# Design review of a minibinder against UPF0303 protein E0D97_06435

The starting design was a helical minibinder of 70 residues, set against the bacterial UPF0303 protein E0D97_06435 mainly through its first and third helices.

Target sequence: MAIADDIETLKRQEEALLFETFTEDDAWALGSRMRQRAADQNLPLVIDIQIAGRPLFYSALPGTSPDNPEWVRRKINVVMRYHKCSYRVSREIAAGGGALDELRGVAPIDFAPHGGCFPVHIRSVGVVGTVTVSGIPQREDHRFVFESLCEFLGTDPAPIALGLEG

Starting binder sequence: MLSLKKVKRILKYFKSFFPNEDLKNAQELLDRIKYAYDNFPDYQGIFDLYGVSAEEFYKSFEEHKKYLDQ

Predicted starting complex, target first:
Amino acid sequence: MAIADDIETLKRQEEALLFETFTEDDAWALGSRMRQRAADQNLPLVIDIQIAGRPLFYSALPGTSPDNPEWVRRKINVVMRYHKCSYRVSREIAAGGGALDELRGVAPIDFAPHGGCFPVHIRSVGVVGTVTVSGIPQREDHRFVFESLCEFLGTDPAPIALGLEG
Amino acid sequence: MLSLKKVKRILKYFKSFFPNEDLKNAQELLDRIKYAYDNFPDYQGIFDLYGVSAEEFYKSFEEHKKYLDQ
């Protein structure tokens, strides 16, 4: 029930948050703004933006740990494998009874189906990259990326936001 | 109470985040999991993925402990 509502909301977020283009300058602008937002809120986040596996932005704020880059890498692998935000994959697995085996054909050590990674989806092309954070609880990792993308794209977050609890 | 099979799945997934650590038995792995869970919020997501609480997992670990190092 709550999981199913989350999945529908996350699908709507993916459908709403599309780019016409996404350049190196866009990655800098988005990443820099995300870093400022995280700093202003004292959030211990790692922020990563990639296109086709090429890093375009990386920042680790105070309070982050060596584990955060590994979480980032494994979240990215989920999005690039499934072309869904990593929190949607998390919710879909939980809806199916929590069996990581549902990711058949992948090595579990390389994947982390947990919130915090959102696809860079270019309308005319498809999923080409990722925007990722790691360092706070996964629903809030996801919300931070979602809100940052809404701000960047000029999209009103309210109609498509996840509820505060999940 | 989680089954032995589910406890083993959760342990294996947690352990995959500690590939360079020499964890000699199930108890050392549990202690490492507790440290991760208490200090780094990303690890809370693992229990969420399996729909269980840390408390339920820890209790289930203790019930199955003698079978985990075999």

The structures and binding effects described here, however believable, were computed and never measured.

On binder helix 1, Arg9 formed a salt bridge with target Asp101, Tyr13 hydrogen-bonded to target His114, and Ser16 and Phe17 met target Arg74. On helix 3, Asp42 paired with target Lys75, Tyr43 hydrogen-bonded to target Asp67, and Leu49 lay against target Ile93, Pro113 and His114. Binder Phe17, Asp42, Tyr43 and Ile46 gathered around the target's Trp71.

## Trial 1: p.Tyr43Phe + p.Leu49Ile

With p.Tyr43Phe + p.Leu49Ile, predicted affinity fell relative to the starting design, which remained the parent, the best design so far. Phe43 still rested on target Asp67 and Trp71 but lacked the hydroxyl that had bonded to Asp67. Ile49 traded target Ile93 and His114 for Trp71 and Leu100, and binder Gly45 lost its backbone hydrogen bond to target His114. Either mutation could have been responsible.

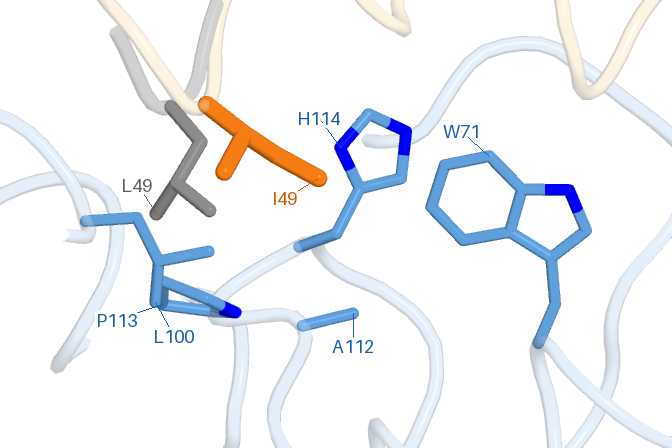
The p.Leu49Ile site, with the old side chain in gray, the new in orange, and target residues including Trp71, Leu100 and Pro113 in blue. In every panel, a dashed line is a polar contact in that particular model; the text follows the consensus of the predictions, so the two can differ.

## Trial 2: p.Ala36Lys

The mutation p.Ala36Lys was predicted to boost binding and was carried forward. Ala36, on binder helix 2, had made no lasting contact with the target. The longer, positively charged lysine reached target Asp67 in a salt bridge, the likely source of the gain. Binder Phe17 also picked up contact with target Ala112.

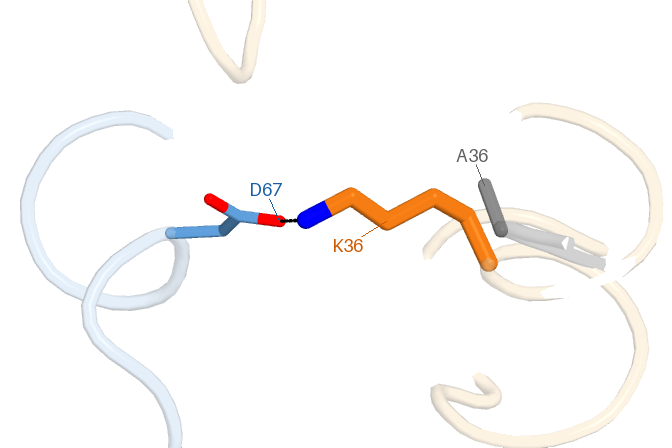
Binder p.Ala36Lys beside target Asp67.

## Trial 3: p.Gln44Glu

Predicted affinity decreased with p.Gln44Glu, so the parent stood. Gln44 had only grazed target Pro137, whereas Glu44 settled against it and made a backbone hydrogen bond to target His114. Despite further new contacts on helix 1, binder Asp42 lost its salt bridge to target Lys75 and binder Tyr13 its hydrogen bond to target His114. Those losses may have outweighed the gains.

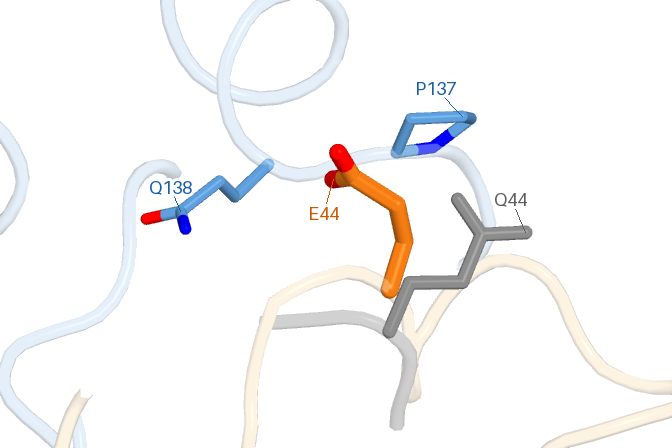
Binder p.Gln44Glu with target Pro137 and Gln138.

## Trial 4: p.Ser16Thr + p.Asp42Glu

The pair p.Ser16Thr + p.Asp42Glu ranked better and gave the new parent. Thr16 preserved serine's hydrogen bonding to target Arg74 and, with its extra methyl group, touched target Pro108 as well as Ile109. Glu42 gave up a hydrogen bond to target Asn68 but kept the salt bridge to Lys75 and the bonds to Ser134 and the Gly135 backbone. Adding a little bulk while preserving the polar groups may have improved the fit, though neither mutation was tested alone.

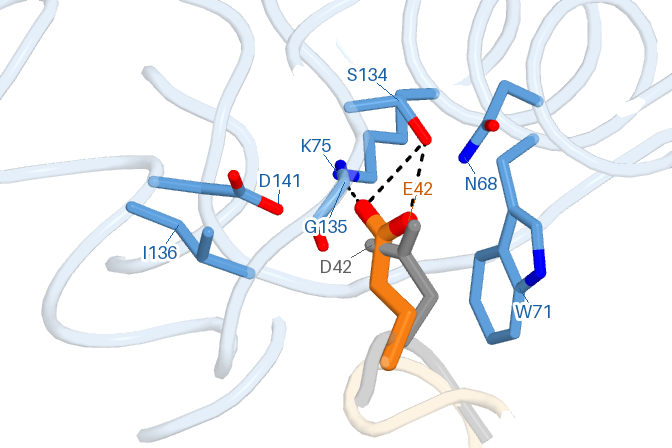
Binder p.Asp42Glu among target Asn68, Trp71, Lys75, Ser134 and Gly135.

## Trial 5: p.Phe17Leu + p.Ile46Val

After p.Phe17Leu + p.Ile46Val, predicted affinity fell sharply, and both mutations were dropped. Each smaller side chain still touched target Trp71, but Leu17 no longer reached target Arg74 as the phenylalanine had. Thinner hydrophobic cover around the tryptophan was a plausible cause, although the modest contact changes did not fully explain so large a fall.

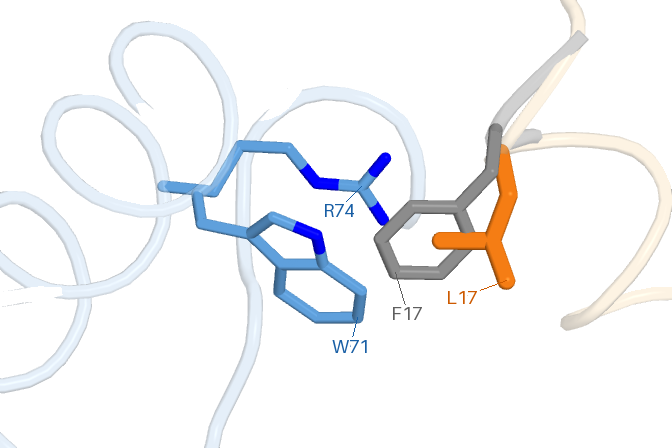
Binder p.Phe17Leu with target Trp71 and Arg74.

## Trial 6: p.Thr16Tyr + p.Asp48Asn

The predicted effect of p.Thr16Tyr + p.Asp48Asn was strongly negative, leaving the parent unchanged. Thr16 had fitted against target Arg74, Pro108 and Ile109, while Asp48 had only skimmed target Ala94 and Gln138. The variant could not be placed reliably on the target. Tyrosine may have been too large for the threonine's site, but the loss of charge at binder position 48 could also have mattered.

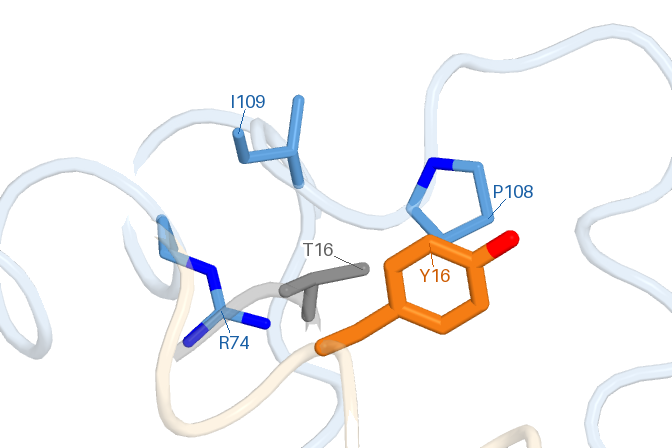
Binder p.Thr16Tyr with target Arg74, Pro108 and Ile109.

## Trial 7: p.Tyr43Arg

The p.Tyr43Arg variant ranked far worse than the parent and was set aside. Tyr43 had lain against target Trp71 and Asp67 while hydrogen-bonding to the latter. Arginine could in principle pair with that aspartate, yet no dependable binding arrangement emerged, suggesting that charge could not stand in for the phenol ring.

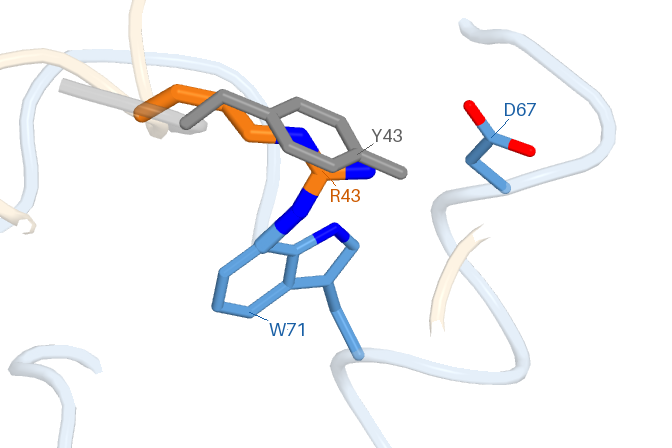
Binder p.Tyr43Arg with target Asp67 and Trp71.

## Trial 8: p.Tyr43Lys

Introducing p.Tyr43Lys was predicted to diminish binding greatly, and the parent was retained. The modelled placement was too uncertain to assign new contacts. A flexible lysine presumably offered target Trp71 a poor substitute for tyrosine's flat face, and target Asp67 already had a positive partner in binder Lys36.

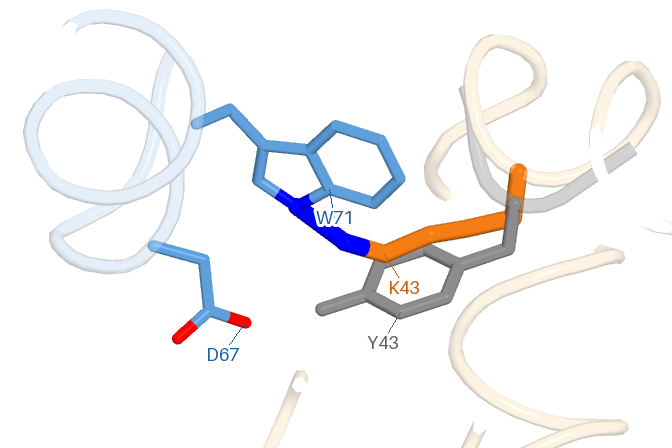
Target Asp67 and Trp71 at the site of binder p.Tyr43Lys.

## Trial 9: p.Glu42Arg

With p.Glu42Arg, predicted affinity decreased steeply, and the mutation was discarded. The parent's Glu42 sat near the like-charged target Asp141, which might have seemed to invite a positive residue. However, reversing the charge removed the carboxylate that engaged target Lys75, Ser134 and Gly135. Repulsion from Lys75 was possible too, though the variant gave no trustworthy pose to show it.

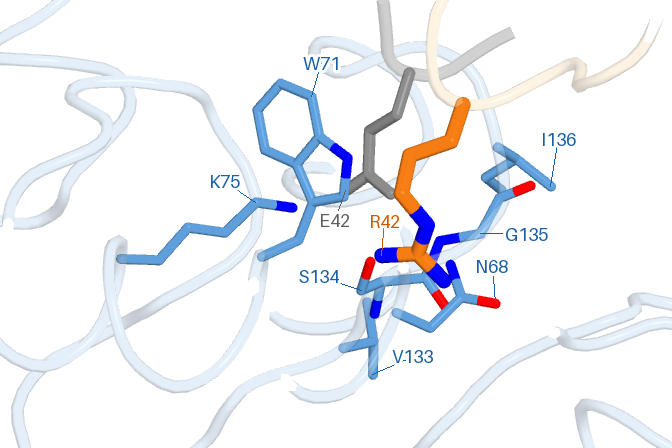
Binder p.Glu42Arg overlaid on the parent's pose, with target Trp71, Lys75, Ser134 and Gly135.

## Trial 10: p.Pro41Ala + p.Glu42Met

Together, p.Pro41Ala + p.Glu42Met ranked far worse and were not kept. Ala41 retained proline's contacts with target Ile136 and Pro137. Met42 lay against target Asp67, Asn68 and Trp71, without glutamate's salt bridge or hydrogen bonds. The loss of that polar network seemed the likelier cause, although replacing a rigid proline could have contributed.

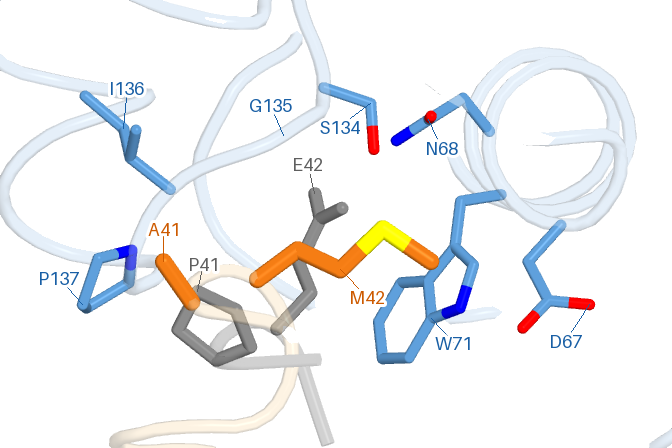
Binder p.Pro41Ala + p.Glu42Met with target Asp67, Asn68, Trp71, Ile136 and Pro137.

## Trial 11: p.Tyr43Asp

For p.Tyr43Asp, the predicted effect was heavily negative, and the parent stayed. The binder's position on the target was left unresolved. Aspartate removed the ring that had met target Trp71 and probably brought a negative charge near target Asp67, where tyrosine had supplied a hydrogen bond.

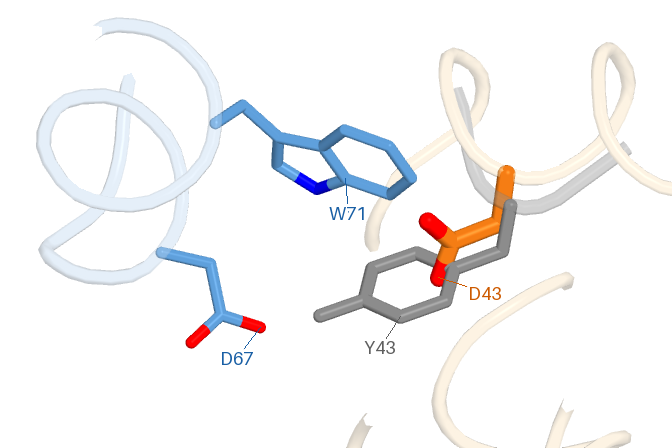
Binder p.Tyr43Asp shown with target Asp67 and Trp71.

## Trial 12: p.Lys36Leu + p.Gly45Asn

Under p.Lys36Leu + p.Gly45Asn, predicted affinity fell far below the parent's, and neither mutation was adopted. Leucine could not maintain the salt bridge to target Asp67, and asparagine may have crowded the spot where the Gly45 backbone bonded to target His114. With both changed at once and no credible model of the complex, their effects could not be separated.

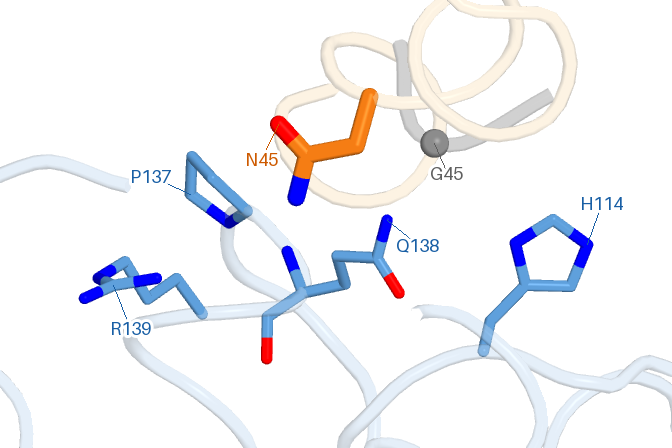
Binder p.Gly45Asn superimposed on the parent's pose, with target His114, Pro137 and Gln138.

## Trial 13: p.Gln44Glu + p.Gly45Ala

With p.Gln44Glu + p.Gly45Ala, predicted affinity rose, and this variant became the parent. Where Gln44 had lacked a stable contact, Glu44 leaned on target Pro137 and hydrogen-bonded to the Gln138 backbone. Ala45 kept the backbone bond to target His114 and added packing against His114 and Gln138. Nearby, binder Asp48 gained a salt bridge to target Arg91 and a hydrogen bond to Gln138.

Alanine may have filled a small gap and steadied the helix. Still, p.Gln44Glu alone had ranked worse in a different parent, so the gain could not be assigned to alanine alone.

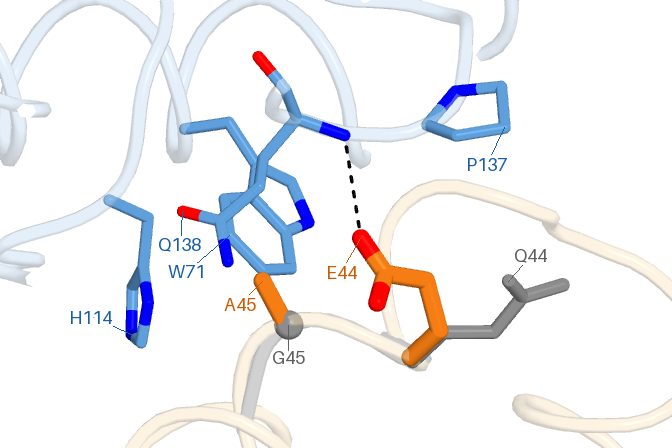
Binder p.Gln44Glu + p.Gly45Ala with target His114, Pro137 and Gln138.

## Trial 14: p.Lys6Pro + p.Glu42Leu

The combination p.Lys6Pro + p.Glu42Leu was predicted to diminish binding severely and was rejected. No reliable bound structure was obtained. Lys6 had merely brushed target Gly97, but proline there could have distorted binder helix 1. Leucine, meanwhile, could not reproduce the polar bonds from Glu42 to target Lys75, Ser134 and Gly135.

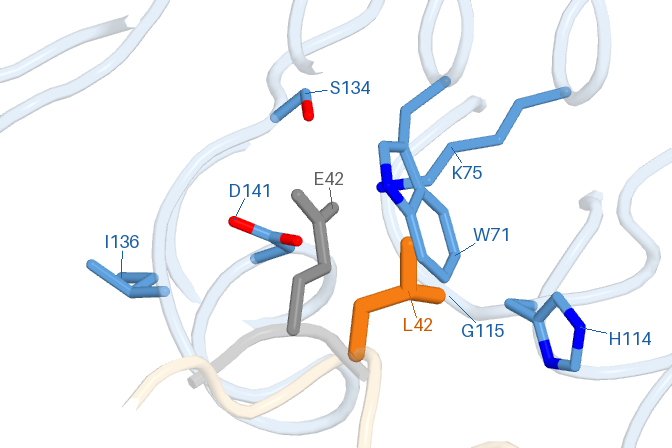
Binder p.Glu42Leu laid over the parent's pose, with target Trp71, Lys75, Ser134 and Asp141.

## Trial 15: p.Glu42Tyr

The mutation p.Glu42Tyr brought a large decrease in predicted affinity and was not retained. Tyr42 rested on target Asp67, Trp71 and Gly135 but made none of glutamate's polar bonds, and binder Glu44 lost its hydrogen bond to target Gln138. Aromatic packing apparently could not replace the carboxylate.

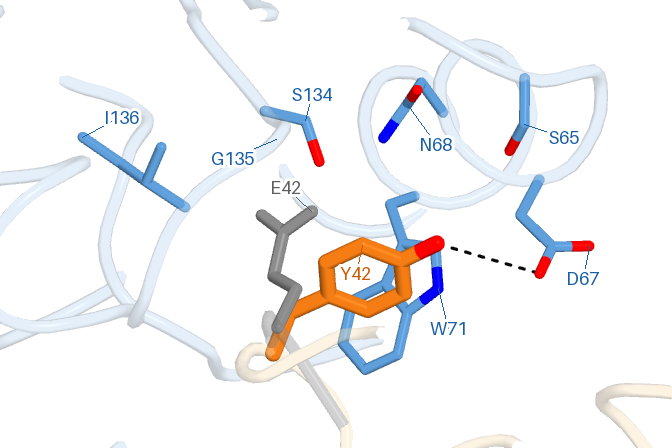
Binder p.Glu42Tyr among target Asp67, Trp71, Ser134 and Gly135.

## Trial 16: p.Tyr43Ile

The p.Tyr43Ile variant ranked far worse, so the parent was kept. Ile43 lost the hydrogen bond to target Asp67 and scarcely reached Trp71. Binder Phe40 gained contact with both, evidently without making up the difference. The short, branched side chain probably lacked the reach and flat surface of tyrosine.

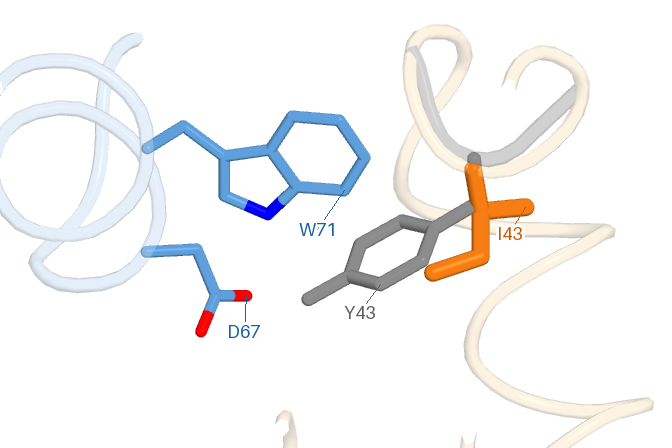
Target Asp67 and Trp71 alongside binder p.Tyr43Ile.

## The final design and what the target wanted

The best design came from trial 13 and carried p.Ser16Thr + p.Ala36Lys + p.Asp42Glu + p.Gln44Glu + p.Gly45Ala. It ranked far better than the start, and its interface was predicted with confidence.

Final binder sequence: MLSLKKVKRILKYFKTFFPNEDLKNAQELLDRIKYKYDNFPEYEAIFDLYGVSAEEFYKSFEEHKKYLDQ

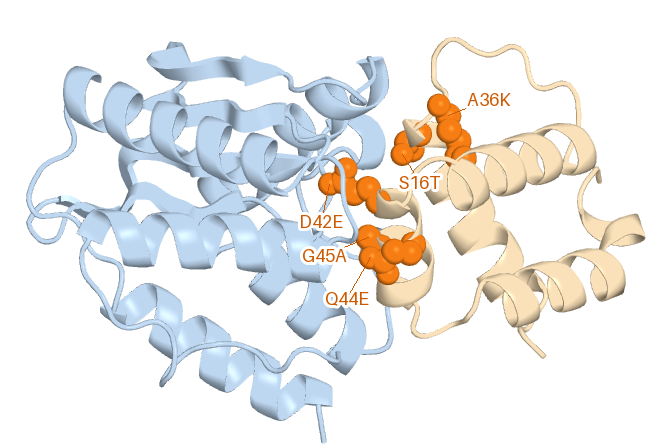
The whole final complex, with the target in pale blue, the binder in pale orange and the side chains changed from the start as orange spheres.

The predictions most clearly favored an acid at binder position 42, facing target Lys75, Ser134 and Gly135, and tyrosine at 43, offering a ring to target Trp71 and a hydroxyl to Asp67. They also favored lysine at binder position 36, opposite the same aspartate.

Paired mutations gave less direct support for a small hydroxyl-bearing residue at binder position 16, by target Arg74, and for glutamate at 44 with alanine at 45, by target His114, Pro137 and Gln138. They likewise favored keeping the binder's hydrophobic Phe17, Ile46 and Leu49. Binder Arg9 and Asp48 formed salt bridges and Tyr13 and Tyr50 added packing, but their individual worth went untested.

The predictions argued against positive, aromatic or aliphatic replacements at binder position 42, and against charged or aliphatic ones at 43. More tentatively, they disfavored larger side chains at 16 and 45, proline within helix 1, and smaller hydrophobic residues around the target's Trp71.